A minibinder against a calcineurin-like phosphoesterase domain

The starting design was a 67-residue minibinder, modelled with its second strand paired along a strand of the target, a calcineurin-like phosphoesterase domain-containing protein from the Terrabacteria group.

Target sequence: MKILAISDIEEEYLWGNFAAEKLEGVELILSCGDLAPEYLEFLVTMTNVPLLYVHGNHDQKYDFRPPQGCVCIDGSTASVLGLRIAGLGGSMRYKEGSHMYTEEDMCRRARRLDRQIRRQGGLDVFLTHAPAAGWGDLEDRAHLGFRCFNDILERWQPDLMFHGHVHGSYVRELPTETEHDCGTRIINAFGRAETIWPREEGEKMEAKERK

Starting binder sequence: MTLLEYLGQRFADSVEEFLASAAERMERNGYAAVPFPDGGFELILKEEKDEFIRLVREAVEEYKRRQ

Computed backbone of the complex, before any changes:
Amino acid sequence: MKILAISDIEEEYLWGNFAAEKLEGVELILSCGDLAPEYLEFLVTMTNVPLLYVHGNHDQKYDFRPPQGCVCIDGSTASVLGLRIAGLGGSMRYKEGSHMYTEEDMCRRARRLDRQIRRQGGLDVFLTHAPAAGWGDLEDRAHLGFRCFNDILERWQPDLMFHGHVHGSYVRELPTETEHDCGTRIINAFGRAETIWPREEGEKMEAKERK
Amino acid sequence: MTLLEYLGQRFADSVEEFLASAAERMERNGYAAVPFPDGGFELILKEEKDEFIRLVREAVEEYKRRQ
């Protein structure tokens, strides 16, 4: 399965100069947030590919103008083509407004999400806006990662985590991909990132068989 | 409870109406998002339509057989 992850920057390569060849073979689009809802709508319209999203900390417009044809999984799970996904949007709280959370508030959201992950039989992809604490976060309040994200990763050991929020340019040596201590591949999708979810024995199973 | 078990119970008396609605959403959007009662979704792609219809009908028959 080829996955396109997007976050934070509307790519002129895709939006301003679209050609179908640029997204050839993409089967799933995941948005990590802080993108115009019109950009998500454009991509879904041009590709006919499922698009799932979480909110970034700048996405208050989504509260009254959500992107049509896209699926919000912020605080929810989804499964598609046998891939099991869970989403937690938003950033560490630095001001009033939606899509910003204290660690305690995010922990409550993570506990509710954990029940849904158990019901779907596990987790293959964790989709967030903010990073996990210690894995691509910064020291300032707005870019602190969440500790409870590490609890989800350690418990469920998904193959992949996608996040945005943090510019690679702010950290000179920050790679776009790193490996969590639990074995999860963590991908910073700032702008865009493509990856192939590896097929192992049983990848041919229907989505229903994986529950 | 699996999604199929849930759908079999929930739509035992209205399965064809449910399936027609799901098929229409698949045609319009390329998929149907089917929510669980406690949160979360399964996205059923347009390409999966015939298999999904078959499995839901089987789930309804299984539910009815156990009543």

The binder's Phe41 and Leu43 made the pairing through main-chain hydrogen bonds with target Thr77 and Ser79. Their side chains, with that of Leu45, covered target Leu52, Val71, Ala78, Val80 and Leu81. Binder Tyr31 also lay against Val71, while binder Phe36 and Asp38 met target Arg119, the aspartate through a salt bridge.

All structures and binding changes here were computed, not measured in the lab. Each candidate was made from the best design so far, called the template.

Swapping in alanine for binder Gly39 left a weaker predicted binder. The glycine had only grazed target Gln116, and the variant could not be placed reliably. So faint a contact explains little, though the backbone here may need glycine's flexibility.

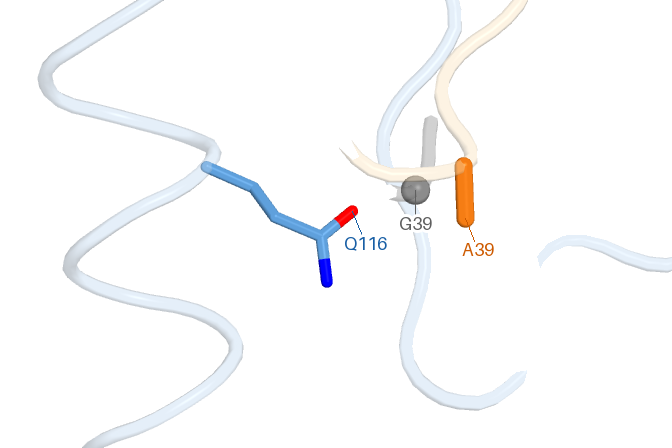
Alanine in place of Gly39, with the old residue in gray, the new side chain in orange and target Gln116 in blue. In every panel, a dashed line is a polar contact in that particular model; only those that persist from model to model count as bonds in the text.

With glutamine in place of Phe41, predicted binding was stronger than in the template, and the mutation was kept. The glutamine gave up the ring's contact with target Val71 but preserved the strand pairing and the contact with Ala78, and it hydrogen-bonded to the backbone of target Cys72. That bond, impossible for a phenyl ring, plausibly accounted for the gain. Binder Asp38 also settled against target Gln116.

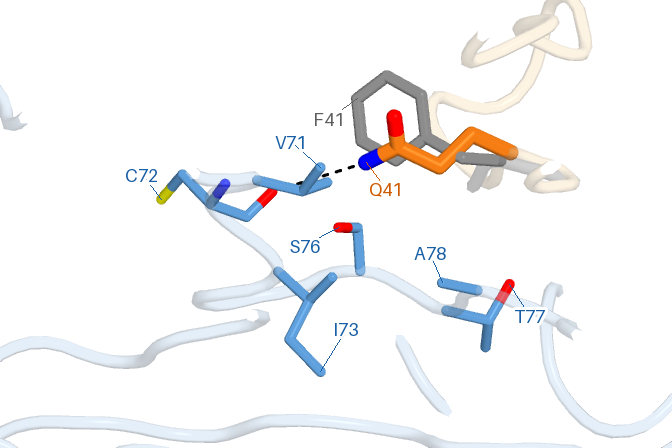
Glutamine in place of Phe41, among target Val71, Cys72, Thr77 and Ala78.

Computationally, the candidate carrying alanine in place of Gly40 and asparagine in place of Leu43 bound far less favorably than the template. The Gly40 backbone had bonded to target Gln116, and Leu43 had rested on target Leu52, Val71 and Val80. No dependable pose remained. A polar amide probably suited that hydrophobic patch poorly, but the two mutations were not separated.

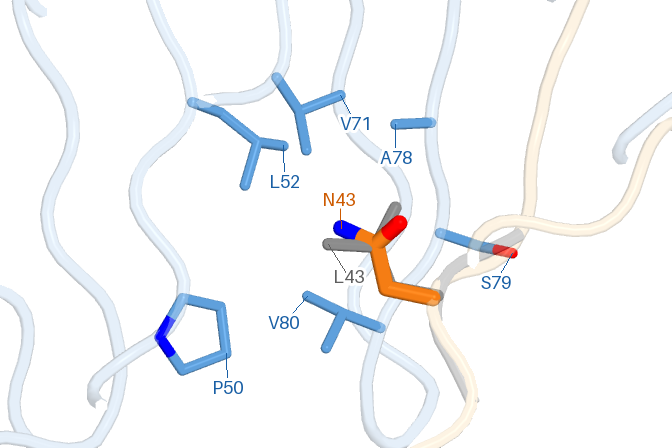
Asparagine in place of Leu43, laid onto the template's pose near target Leu52, Val71 and Val80.

Modelling suggested that, with arginine in place of Phe36 and lysine in place of Gln41, the binder gained a great deal of affinity, and this became the template. The lysine kept the strand pairing and the bond to target Cys72 while regaining contact with Val71, as befits a hydrocarbon stem with a polar tip. Arg36 only brushed target Ser79 and Gln120, whereas the phenylalanine had leaned on Arg119.

The pose shifted as well. Binder Tyr31 reached target Val49, and binder Asp38 traded its salt bridge and its contacts with target Gln116 for a backbone hydrogen bond to Arg119 and packing against Gln120. Neither mutation can be credited alone.

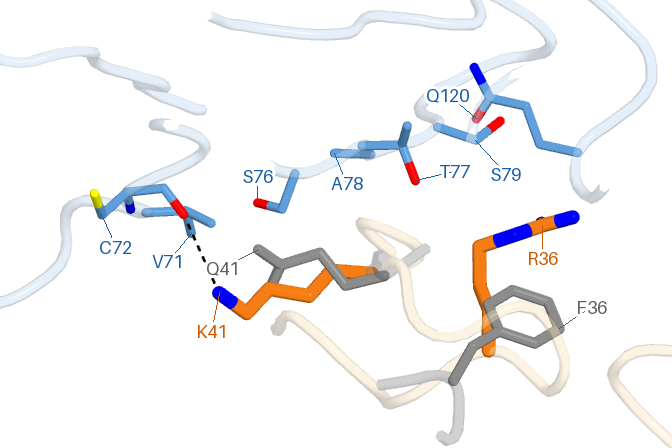
Lysine in place of Gln41 and arginine in place of Phe36, with target Val71, Cys72, Ser79 and Gln120.

The candidate with phenylalanine in place of Gly30, set against the template, was a much weaker predicted binder. The ring lay against target Asn48, which the glycine had hardly reached, and binder Arg36 gained contact with target Ser79. Added contacts do not explain a loss, so the cost may have lain in the shape of the binder's loop.

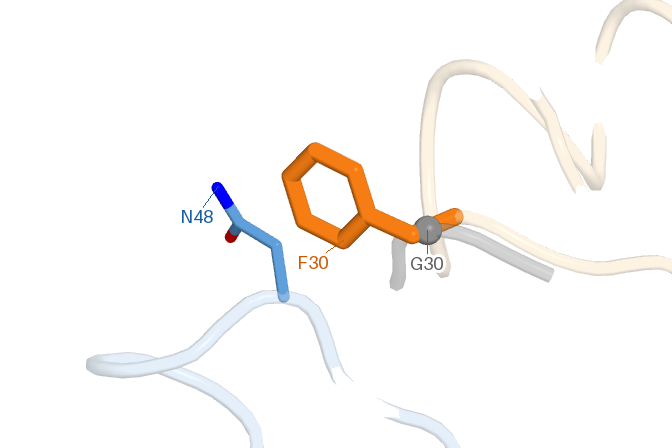
Phenylalanine in place of Gly30, beside target Asn48.

Putting alanine in place of Glu17 and leucine in place of Ala22 left predicted binding about equal, and the template stood. Both positions, in the binder's second helix, lacked lasting contact with the target before and after. A new hydrogen bond from binder Tyr31 to the backbone of target Leu51 brought no evident benefit.

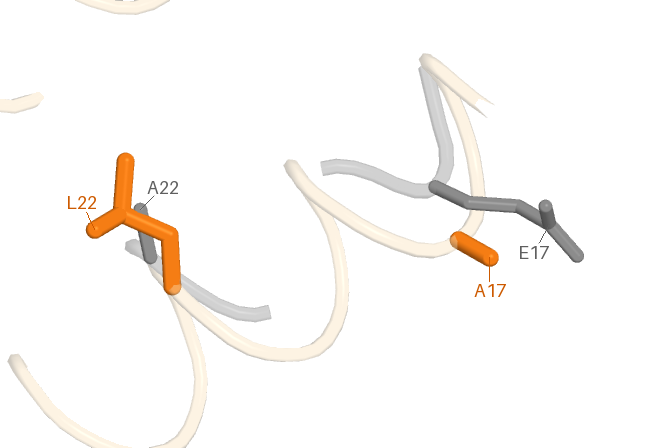
Alanine in place of Glu17 and leucine in place of Ala22, with no target residue close enough to draw.

With leucine in place of Tyr31, the modelled association was far weaker than in the template. From the first strand, the tyrosine had covered target Val49, Pro50 and Val71 and hydrogen-bonded to the backbone of Gly69. Leucine has neither the broad ring nor the hydroxyl, which may be why the variant found no convincing position.

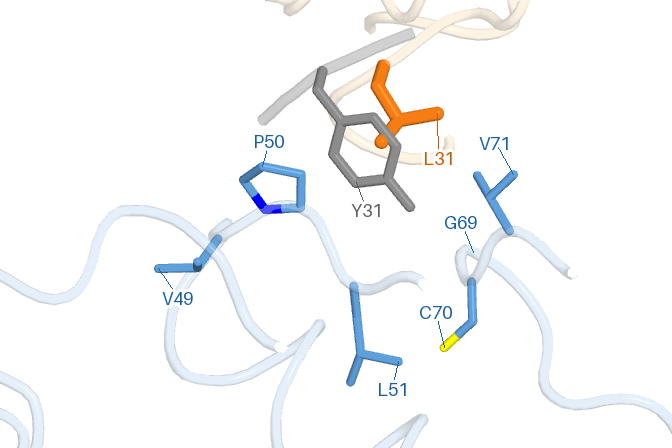
Leucine in place of Tyr31, with target Val49, Pro50, Gly69 and Val71.

In the calculations, the binder carrying isoleucine in place of Glu48 bound much less favorably. This third-helix position lost its marginal contact with target Leu81. Elsewhere, binder Asp38 left target Gln120 and binder Ala33 met target Val71. These small changes do not readily account for so large a drop.

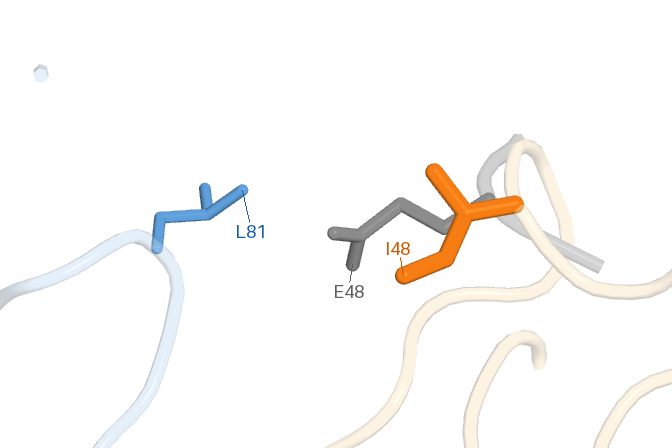
Isoleucine in place of Glu48, near target Leu81.

Modelling indicated that isoleucine in place of Ala33 cost the binder much of its affinity. The alanine, on the first strand, had sat just within reach of target Val71, and the variant's placement was uncertain. A bulky branched side chain may simply have had no room there.

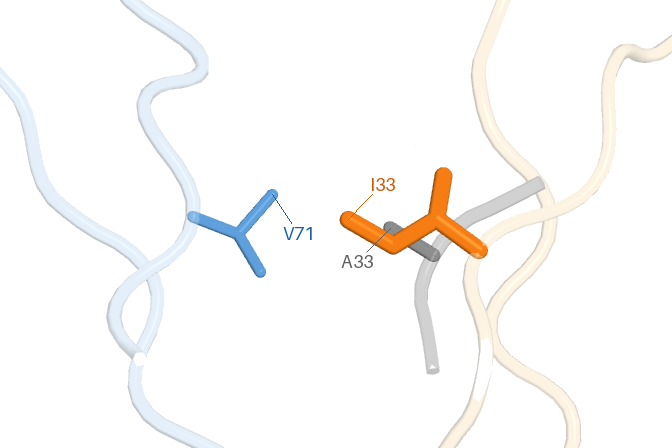
Isoleucine in place of Ala33, next to target Val71.

The candidate with phenylalanine in place of Lys41 and aspartate in place of Leu45 was a far weaker predicted binder than the template. It had no reliable pose. Phenylalanine could not supply the lysine's bond to target Cys72, and aspartate put a charge where leucine had covered target Pro50 and Leu81. Either or both could have been responsible.

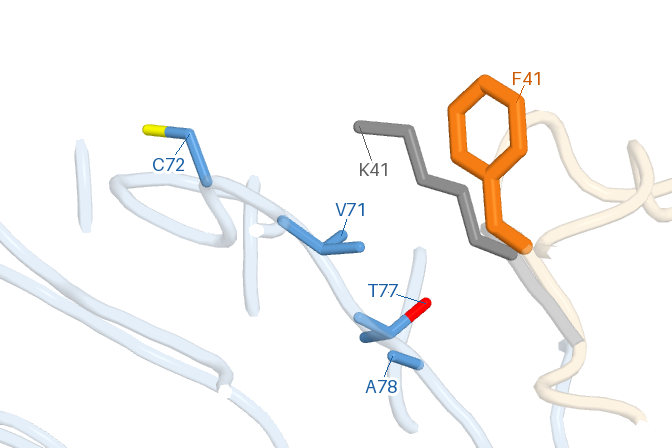
Phenylalanine in place of Lys41, laid onto the template's pose with target Val71, Cys72, Thr77 and Ala78.

Introducing serine in place of Glu17 and isoleucine in place of Val34 left the binder weaker in the prediction. Neither position engaged the target consistently in either form. Binder Arg36 gained hydrogen bonds to target Thr77, Ser79 and Gln120, while binder Asp38 came away from Gln120. The contacts offer no clear reason for the decline.

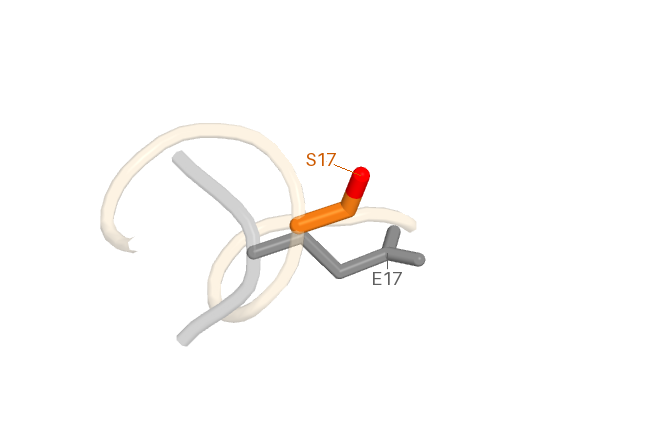
Serine in place of Glu17, with no target residue near enough to show.

With glutamine in place of Gly30, computed binding was much weaker than in the template. The glutamine rested on target Asn48, but binder Tyr31 lost target Val49 and binder Leu45 lost target Pro50. Since aromatic and polar side chains both fared badly, the loop probably depended on a conformation that glycine adopts most easily.

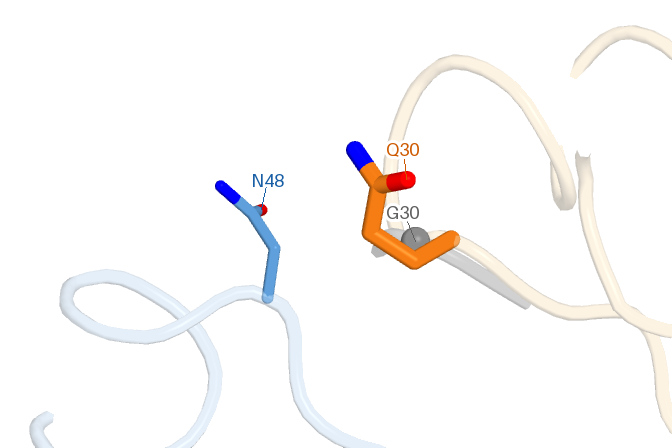
Glutamine in place of Gly30, beside target Asn48.

Computationally, the binder carrying isoleucine in place of Arg28 bound comparably to the template and was not carried forward. Both residues at this second-helix position only skimmed target Asn48, so the arginine's charge apparently contributed little.

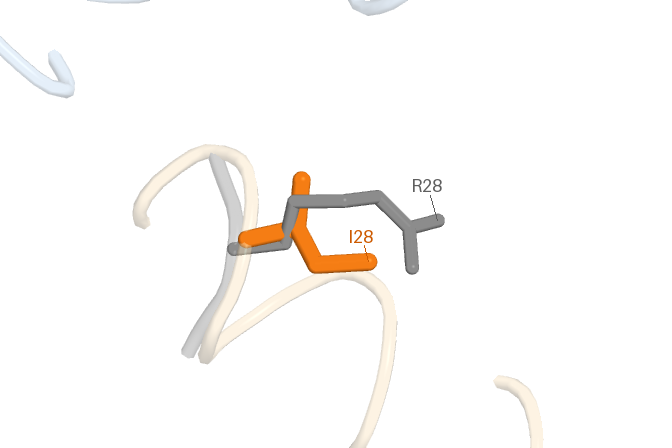
Isoleucine in place of Arg28, with no target residue close enough to draw.

Modelling suggested that, with isoleucine in place of Leu43, the binder gained affinity, and this candidate became the template. The isoleucine kept the main-chain pairing with target Ser79 and the contacts with Leu52 and Val80, and added Pro50 and Val71. Binder Ala33 also met Val71, while binder Tyr31 left it and bonded to the backbone of target Leu51. Isoleucine's branching suits strands, and it seemed to fit this hydrophobic patch more fully.

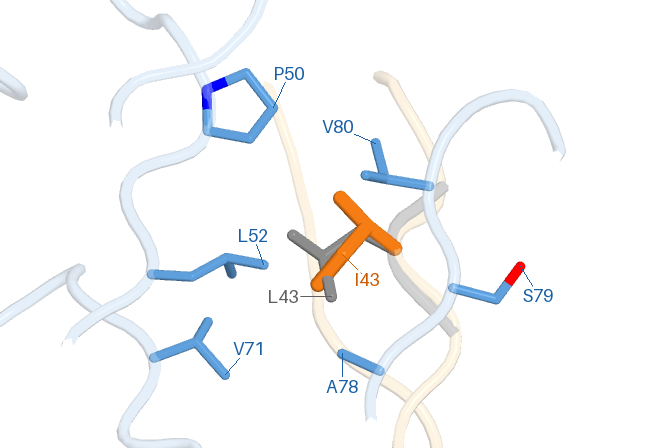
Isoleucine in place of Leu43, among target Pro50, Leu52, Val71 and Val80.

The candidate with glutamate in place of Arg28, set against the new template, was a roughly equivalent predicted binder and was not kept. In this template the Arg28 backbone hydrogen-bonded to target Asn48, whereas the glutamate made only glancing contact. Tolerance of a reversed charge again suggested that this side chain mattered little.

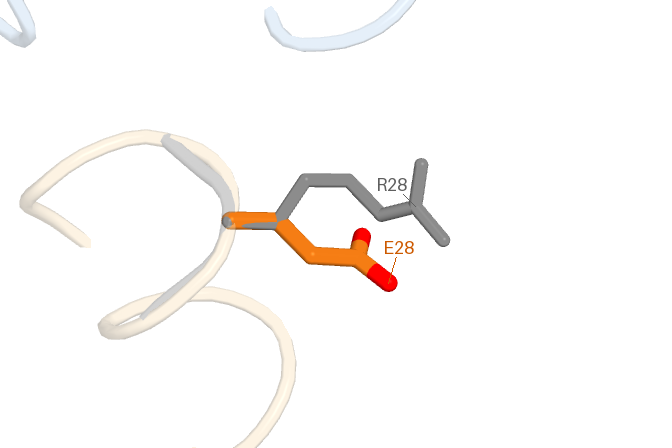
Glutamate in place of Arg28, with no target residue near enough to show.

The best design overall carried arginine in place of Phe36, lysine in place of Phe41 and isoleucine in place of Leu43. It was predicted to bind far better than the start, with a confidently modelled interface.

Final binder sequence: MTLLEYLGQRFADSVEEFLASAAERMERNGYAAVPRPDGGKEIILKEEKDEFIRLVREAVEEYKRRQ

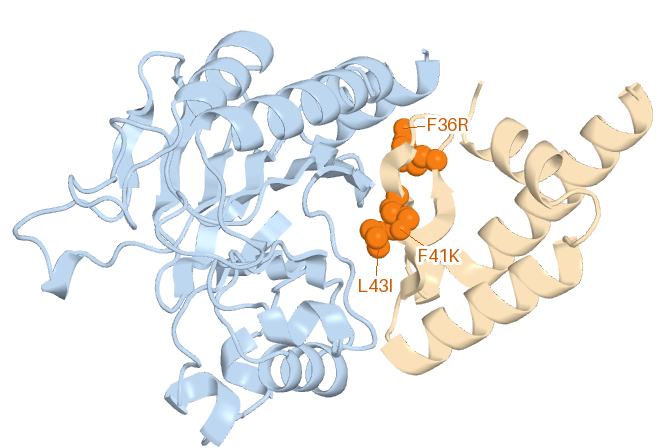
The final complex, with the target in pale blue, the binder in pale orange and the side chains that differ from the start as orange spheres.

For this target, the predictions favored a binder strand paired with target Thr77 and Ser79 through positions 41 and 43, with hydrophobic side chains at 43 and 45 over target Pro50, Leu52, Val71, Val80 and Leu81. Isoleucine did best at 43. At 41 they favored a long side chain with a hydrogen-bond donor over phenylalanine, although the bond to target Cys72 was not evident in the final model. Binder Tyr31 supported one flank with its ring and hydroxyl, and the binder's Pro37 and Asp38 held the other at target Arg119 and Gln120. Binder Arg36 lay against target Ser79, but its own contribution was never isolated.

The predictions also favored keeping the binder's glycines at 30 and 39, a small residue at 33 and, for unclear reasons, glutamate at 48, while position 28 was permissive. They argued against adding bulk at those small residues, against trading Tyr31 for leucine and, on the evidence of paired mutations only, against polar or charged side chains at 43 and 45.